# Reshaping a minibinder against a PemK/MazF family toxin

The starting design was a helical, 70-residue minibinder that laid its third helix against a PemK/MazF family toxin from a type II toxin-antitoxin system. Nothing was measured: all structures and effects on binding were computed.

Target sequence: MAGSGRVPLRGEIWWVQTPSRPGDPHQPRPALCVSADVRNRNRDHALFVPIYSRGRPGPTRVVLSRGTGGLPHDSIAFCEEVTTLDFDFLAEGPLGDVVPERVLREAVLAIRRAAGDVVLDD

Starting binder sequence: MKLTREERREVYRAILERLAKEYGLEDELNSPEIAWVFDDILDFEPDITLEELEKEFRELLEEVKERRER

Predicted starting complex, target first:
């Protein structure tokens, strides 16, 4: 396993490196793994939702309390920014235990809303 | 006249470095936690006043200091 040397589990939060803009240093941020464990074990990449320490709550976002998944601060998961990350981008983690199942369900619903899947969840 | 993102980064970084020295936390300046919060303030709070910024940085540094000492 390149990078971290460990396969992330669904519900873990990891420090991940995302591509920087020119002139902006590449810095890690927390991200929540939302892809299924069977998928994660069989690939070299997984689906992650970036987590920010600032921002406005909204229907495509999940508010996370300090301590959730090992987070050091109250935070917001921006589920509309869900992305594939190669495991080479996992810098360090997991920060703590997997998040409660309720948090994962909220994240999936937020992704569905971001994708325009609102008919089933009115 | 508004400062550019890069100009704000330089000002904010200088303030954080001074405050980190005050708290004895210079070795934390490159930690993922501080970098994460710093970058998010820079990107989400372009209109933050310097007084508000110092308050935010002090709260962050106090929290980091307490966790390191436990």
């Amino acid at each position: 396993m390149a990078g971290s040397g460990r396969v992330p589990l669904r519900g873990e939060i990891w420090w991940v490196q995302t591509p920087s803009r020119p002139g902006d240093p590449h810095q890690p941020r927390p991200a929540l793994c939302v892809s299924a464990d069977v998928r994660n074990r069989n690939r070299d990449h997984a689906l992650f939702v970036p987590i920010y320490s600032r921002g406005r709550p909204g229907p495509t976002r999940v508010v996370l309390s300090r301590g959730t998944g090992g987070l050091p601060h109250d935070s917001i998961a921006f589920c509309e920014e869900v992305t594939t990350l190669d495991f080479d981008f996992l810098a360090e983690g997991p920060l703590g235990d997997v998040v409660p199942e309720r948090v994962l369900r909220e994240a999936v619903l937020a992704i569905r809303r971001a994708a325009g899947d609102v008919v089933l969840d009115d | 006249m508004k400062l550019t993102r890069e100009e704000r980064r330089e000002v904010y970084r200088a303030i954080l470095e001074r405050l980190a020295k005050e708290y004895g936390l210079e070795d934390e300046l490159n930690s993922p936690e501080i970098a994460w919060v710093f970058d998010d303030i820079l990107d989400f709070e372009p209109d933050i006043t310097l007084e508000e910024l110092e308050k935010e940085f002090r709260e962050l540094l106090e929290e980091v200091k307490e966790r390191r000492e436990r």

On helix 3, Trp36 nestled among target residues including Trp15, Pro30 and Tyr52, and hydrogen-bonded to the backbone of target Ile51. Binder Asp40 formed a salt bridge with target Arg29 and hydrogen bonds with target Ser53, while binder Phe44 lay against target Tyr52, Arg54, Gly55 and Phe78. On the flanks, binder Glu45 and Glu56 paired with target Arg54, and binder Glu63 with target Arg66.

## Helix 3 and its flanks

The first mutant had histidine in place of Glu6 on helix 1, with asparagine in place of Glu63 and methionine in place of Arg67 on helix 4. Its complex was predicted to form about as readily as the original. Asn63 traded the salt bridge to target Arg66 for a hydrogen bond, Met67 settled against target Pro72, and position 6 made no lasting contact. Hydrogen bonds to target His73 disappeared, perhaps offset by a new salt bridge from binder Glu66 to target Arg66. The starting sequence remained the working design.

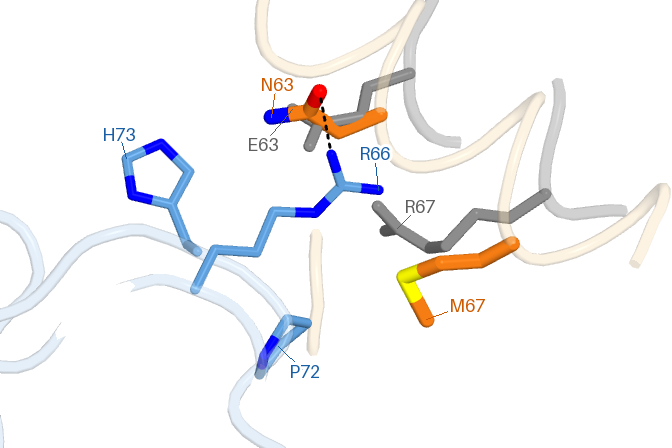
Asparagine in place of Glu63 and methionine in place of Arg67 near target Arg66, Pro72 and His73, with old side chains gray, new ones orange and target residues blue. Each close-up shows one of several predicted models, with close polar atoms joined by dashes; a bond that most other predictions lack is treated as absent in the text.

With leucine in place of Arg5 and tryptophan in place of both Phe44 and Glu56, predicted binding was far weaker. No reliable bound structure emerged. The mutations removed the charges that paired with target Asp24 and Arg54 and enlarged the ring beside target Phe78, any of which could have contributed.

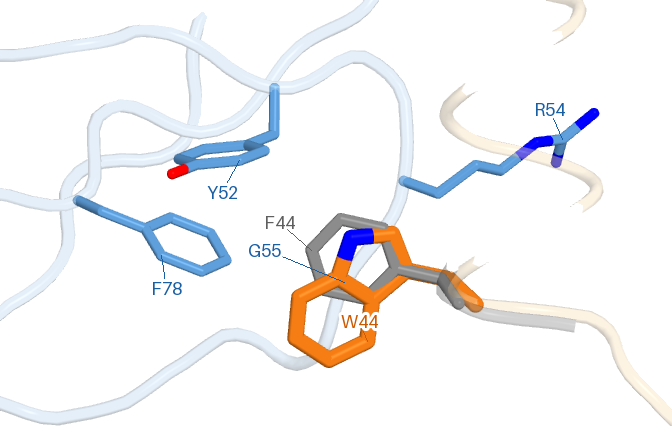
Tryptophan in place of Phe44, with target Tyr52, Arg54, Gly55 and Phe78.

Carrying aspartate in place of Glu33, threonine in place of Asp40 and tyrosine in place of Phe44, the binder was expected to attach far less firmly. Its placement became uncertain. Neutral threonine could not have kept the salt bridge to target Arg29, though the other two helix 3 mutations may have mattered too.

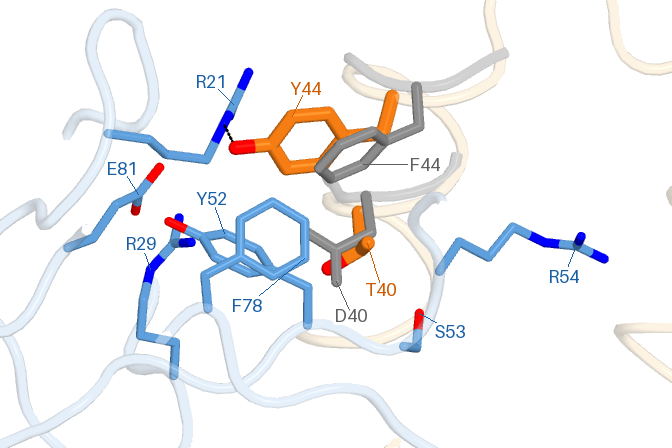
Tyrosine in place of Phe44 and threonine in place of Asp40, with target Arg29, Tyr52, Ser53 and Phe78.

Given tyrosine in place of Trp36, histidine in place of Val37 and asparagine in place of Asp40, the complex was predicted to form far less readily. Its geometry was unresolved. Tyrosine probably filled the tryptophan's site poorly, and asparagine kept aspartate's shape without the charge that complemented target Arg29.

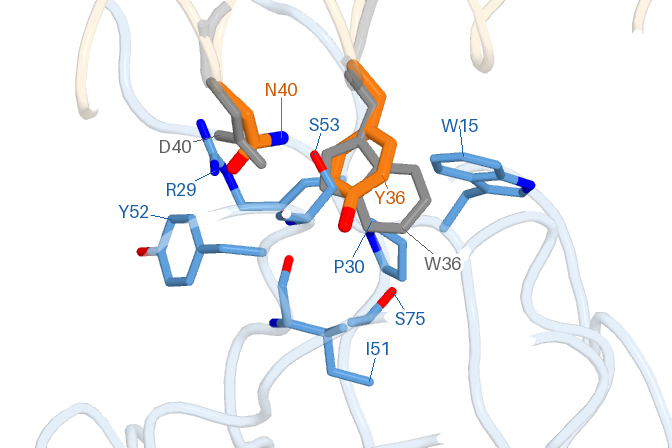
Tyrosine in place of Trp36 and asparagine in place of Asp40, with target Trp15, Arg29, Ile51 and Ser53.

Modelled binding with glutamine in place of Glu33, alanine in place of Leu42 and tyrosine in place of Phe44 was weaker. Gln33 hydrogen-bonded to the backbone of target Pro72 instead of to target His73. Tyr44 kept only target Tyr52 among its partners, suggesting that the added hydroxyl fitted badly. Position 42 had no stable contact either way.

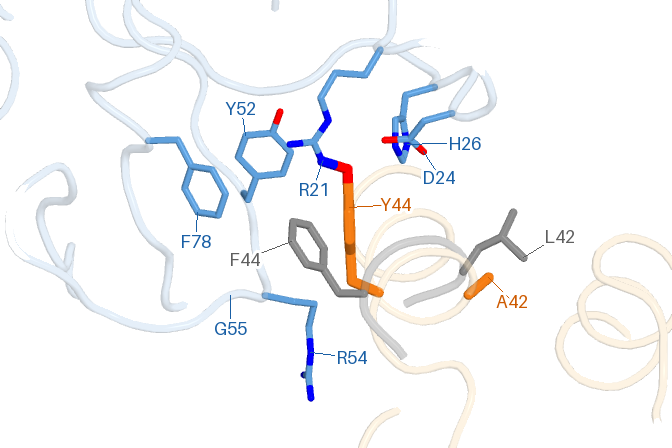
Tyrosine in place of Phe44 and alanine in place of Leu42, with target Tyr52, Arg54 and Phe78.

With isoleucine in place of Trp36, serine in place of Leu60 and methionine in place of Glu63, the binder was predicted to hold far less firmly. It could not be placed reliably. Isoleucine lacks both the broad ring and the NH that bonded to target Ile51, a plausible cause alongside the two helix 4 changes.

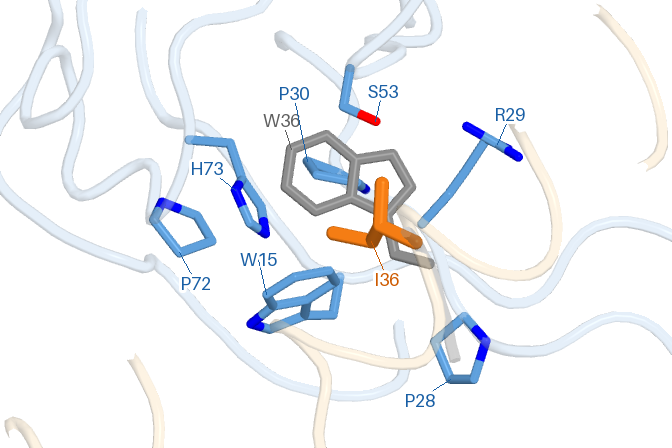
Isoleucine in place of Trp36, with target Trp15, Arg29, Pro30 and Pro72.

## The edges of the interface

When the binder took valine in place of both Asp39 and Glu45, and leucine in place of Glu63, its complex was expected to form less readily. Val39 met target Gln27 and Leu63 met target His73, but loop residue Val45 lost touch with target Arg54. The new packing apparently did not repay the lost salt bridges.

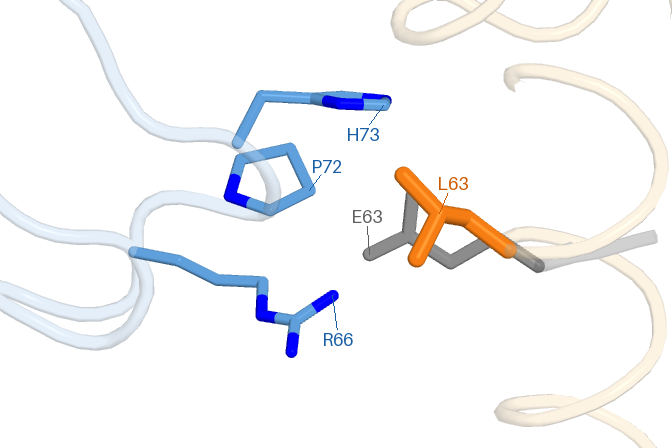
Leucine in place of Glu63, with target Arg66, Pro72 and His73.

With phenylalanine in place of both Arg9 and Pro32, and valine in place of Ala35, computed binding was stronger. Early in helix 3, proline had touched only target Trp15, whereas Phe32 also reached target Pro28, Ala91 and Glu92. Position 35 shifted from target Gln27 to Pro28, and Phe9 made no lasting contact. Broader nonpolar packing probably helped, although no mutation was tested alone. All three entered the working design.

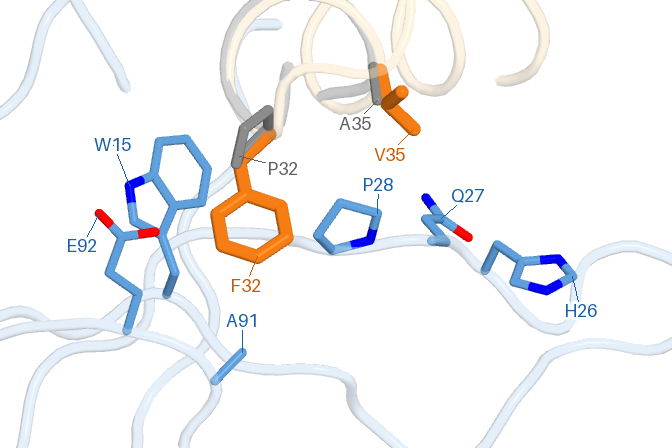
Phenylalanine in place of Pro32 and valine in place of Ala35, with target Trp15, Pro28, Ala91 and Glu92.

Carrying histidine in place of Val37, tyrosine in place of Glu45 and asparagine in place of Glu63, this new design was predicted to attach far less firmly. No trustworthy arrangement was found. Acidic partners for target Arg54 and Arg66 were gone, and histidine may have crowded a spot where valine only grazed target Ser53, Arg54 and His73.

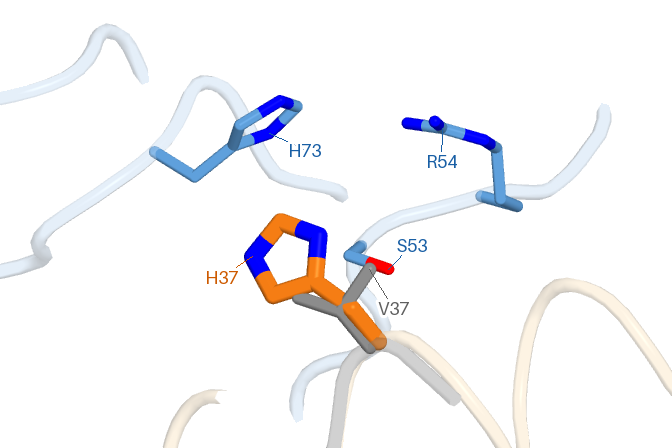
Histidine in place of Val37, with target Ser53, Arg54 and His73.

## The aromatic face and neighbouring helix 4

With methionine in place of Phe32, leucine in place of Glu33 and aspartate in place of Phe44, the complex was expected to form far less readily. Its structure was uncertain, but removing aromatic packing at both ends of helix 3, along with a hydrogen bond to target His73, offered a likely explanation.

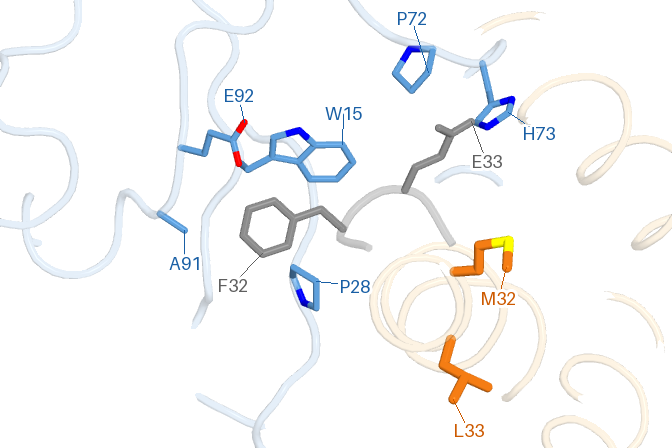
Methionine in place of Phe32 and leucine in place of Glu33, overlaid on the earlier design's pose, with target Trp15, Pro28, Pro72 and His73.

Predicted binding with tyrosine in place of Arg5, methionine in place of Trp36 and histidine in place of Asp39 was far weaker. Met36 touched only target Trp15 and Pro30, without the hydrogen bond to target Ile51. His39 still rested on target Gln27 and Tyr5 merely brushed target Arg21, making the missing tryptophan the likeliest cause.

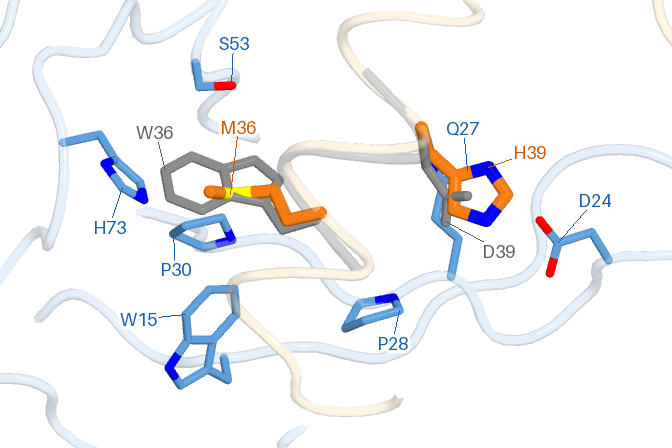
Methionine in place of Trp36 and histidine in place of Asp39, with target Trp15, Gln27 and Pro30.

Bearing histidine in place of Arg5, tyrosine in place of Leu60 and isoleucine in place of Glu63, the binder was modelled as attaching less firmly. Tyr60 leaned on target His73 and Ile63 on target Arg66, while His5 had no stable partner. Target His73 lost its hydrogen bonds from binder positions 33 and 63, and the salt bridge to target Arg66 also went, apparently a poor exchange.

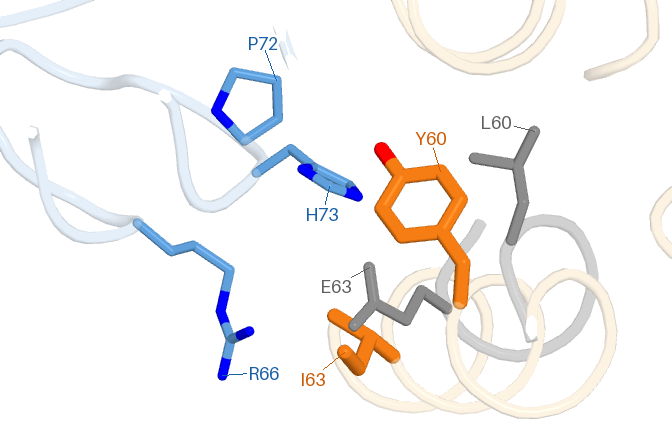
Isoleucine in place of Glu63 and tyrosine in place of Leu60, with target Arg66, Pro72 and His73.

Given tryptophan in place of Phe32, methionine in place of Trp36 and lysine in place of Glu45, the complex was predicted to form far less readily. No dependable structure resulted. The central ring was again missing, and lysine may have repelled target Arg54.

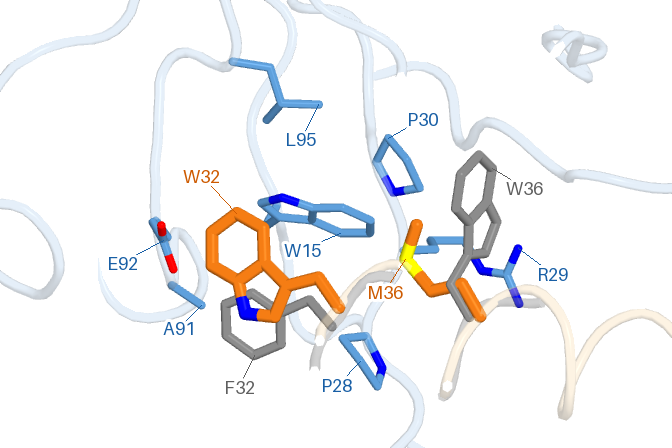
Methionine in place of Trp36 and tryptophan in place of Phe32, overlaid on the earlier design's pose, with target Trp15, Pro28 and Pro30.

## The acidic positions and their surroundings

With lysine in place of Glu10, asparagine in place of Asp39 and threonine in place of Glu63, computed binding was stronger. Lys10 on helix 1 made no lasting contact, and Asn39 stayed against target Gln27. Thr63 rested on target His73, giving up the glutamate's salt bridge and hydrogen bond. These contacts did not explain the gain. All three mutations joined the working design.

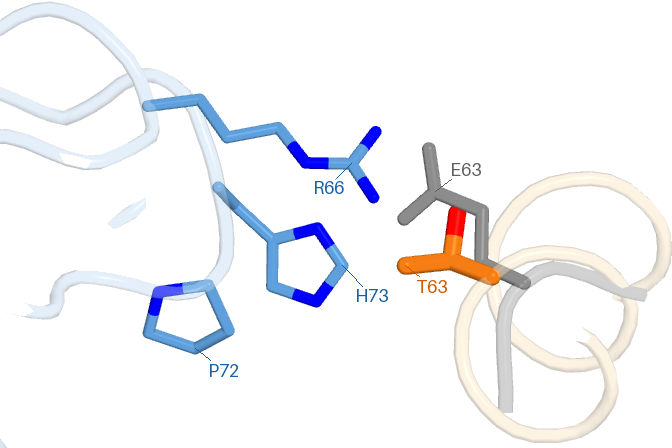
Threonine in place of Glu63, with target Arg66, Pro72 and His73.

Carrying aspartate in place of Glu33, arginine in place of Asp40 and glycine in place of Glu45, the binder was expected to attach far less firmly. Where it sat was unclear. Arginine would have brought positive charge beside target Arg29 and Arg54 just as two of their acidic partners vanished.

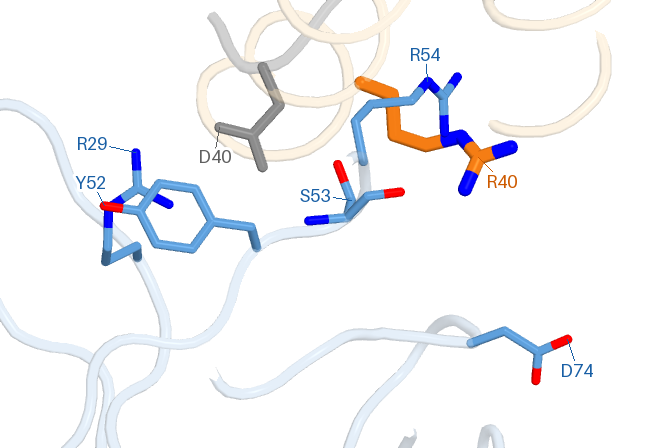
Arginine in place of Asp40, overlaid on the earlier design's pose, with target Arg29, Ser53 and Arg54.

With aspartate in place of Glu45 and glutamate in place of both Leu50 and Thr63, the complex was predicted to form less readily. Asp45 still paired with target Arg54, and Glu63 regained its bonds to target Arg66 and His73, so the contacts left the decline unexplained. Position 50 had no stable target contact, though a charge there might have unsettled helix 4.

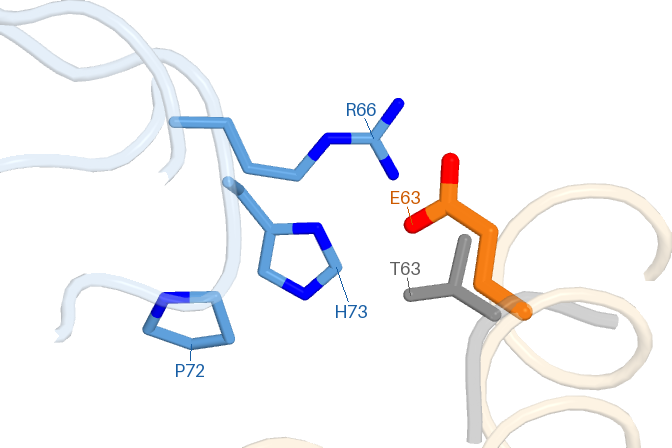
Glutamate in place of Thr63, with target Arg66, Pro72 and His73.

Modelled binding with tryptophan in place of Phe32, isoleucine in place of Asp40 and tyrosine in place of Phe44 was far weaker. The binder found no well-defined position. Isoleucine could not have reproduced aspartate's polar bonds to target Arg29 and Ser53, and the larger aromatic side chains may have added strain.

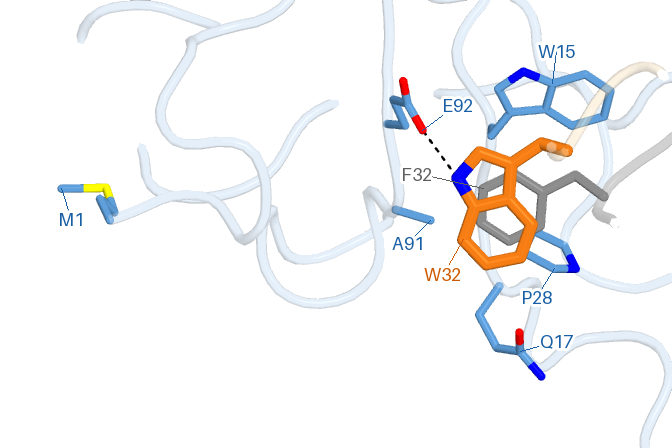
Tryptophan in place of Phe32, with target Trp15, Gln17, Pro28, Ala91 and Glu92.

## The whole interface

The best design carried Phe9, Lys10, Phe32, Val35, Asn39 and Thr63. It was predicted to bind far better than the starting design, with a confidently modelled interface.

Final binder sequence: MKLTREERFKVYRAILERLAKEYGLEDELNSFEIVWVFNDILDFEPDITLEELEKEFRELLETVKERRER

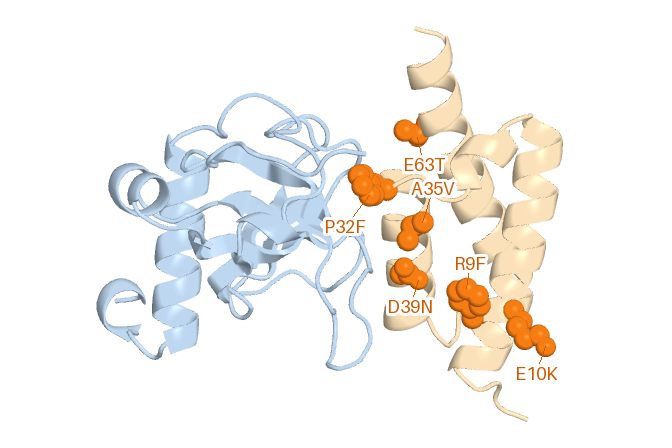
The final complex, with the target pale blue, the binder pale orange and side chains that differ from the start as orange spheres.

The predictions favored an interface carried by helix 3. Tryptophan at 36 supplied broad packing and a hydrogen bond to the target backbone, aspartate at 40 engaged target Arg29 and Ser53, and phenylalanine at 44 covered target Tyr52 and Phe78. Phenylalanine at 32 with valine at 35 extended the packing over target Pro28. Around this core, the favored design kept glutamate at 33 for target His73 and acids at 45 and 56 for target Arg54, while position 63 did not need a salt bridge and accommodated a small threonine.

The predictions argued against replacing Trp36, Asp40 or Phe44, removing the negative charge at 45, or putting larger nonpolar side chains at 63. Every mutant with such a change fared worse, but because mutations always came in threes, each single-position preference remains an inference.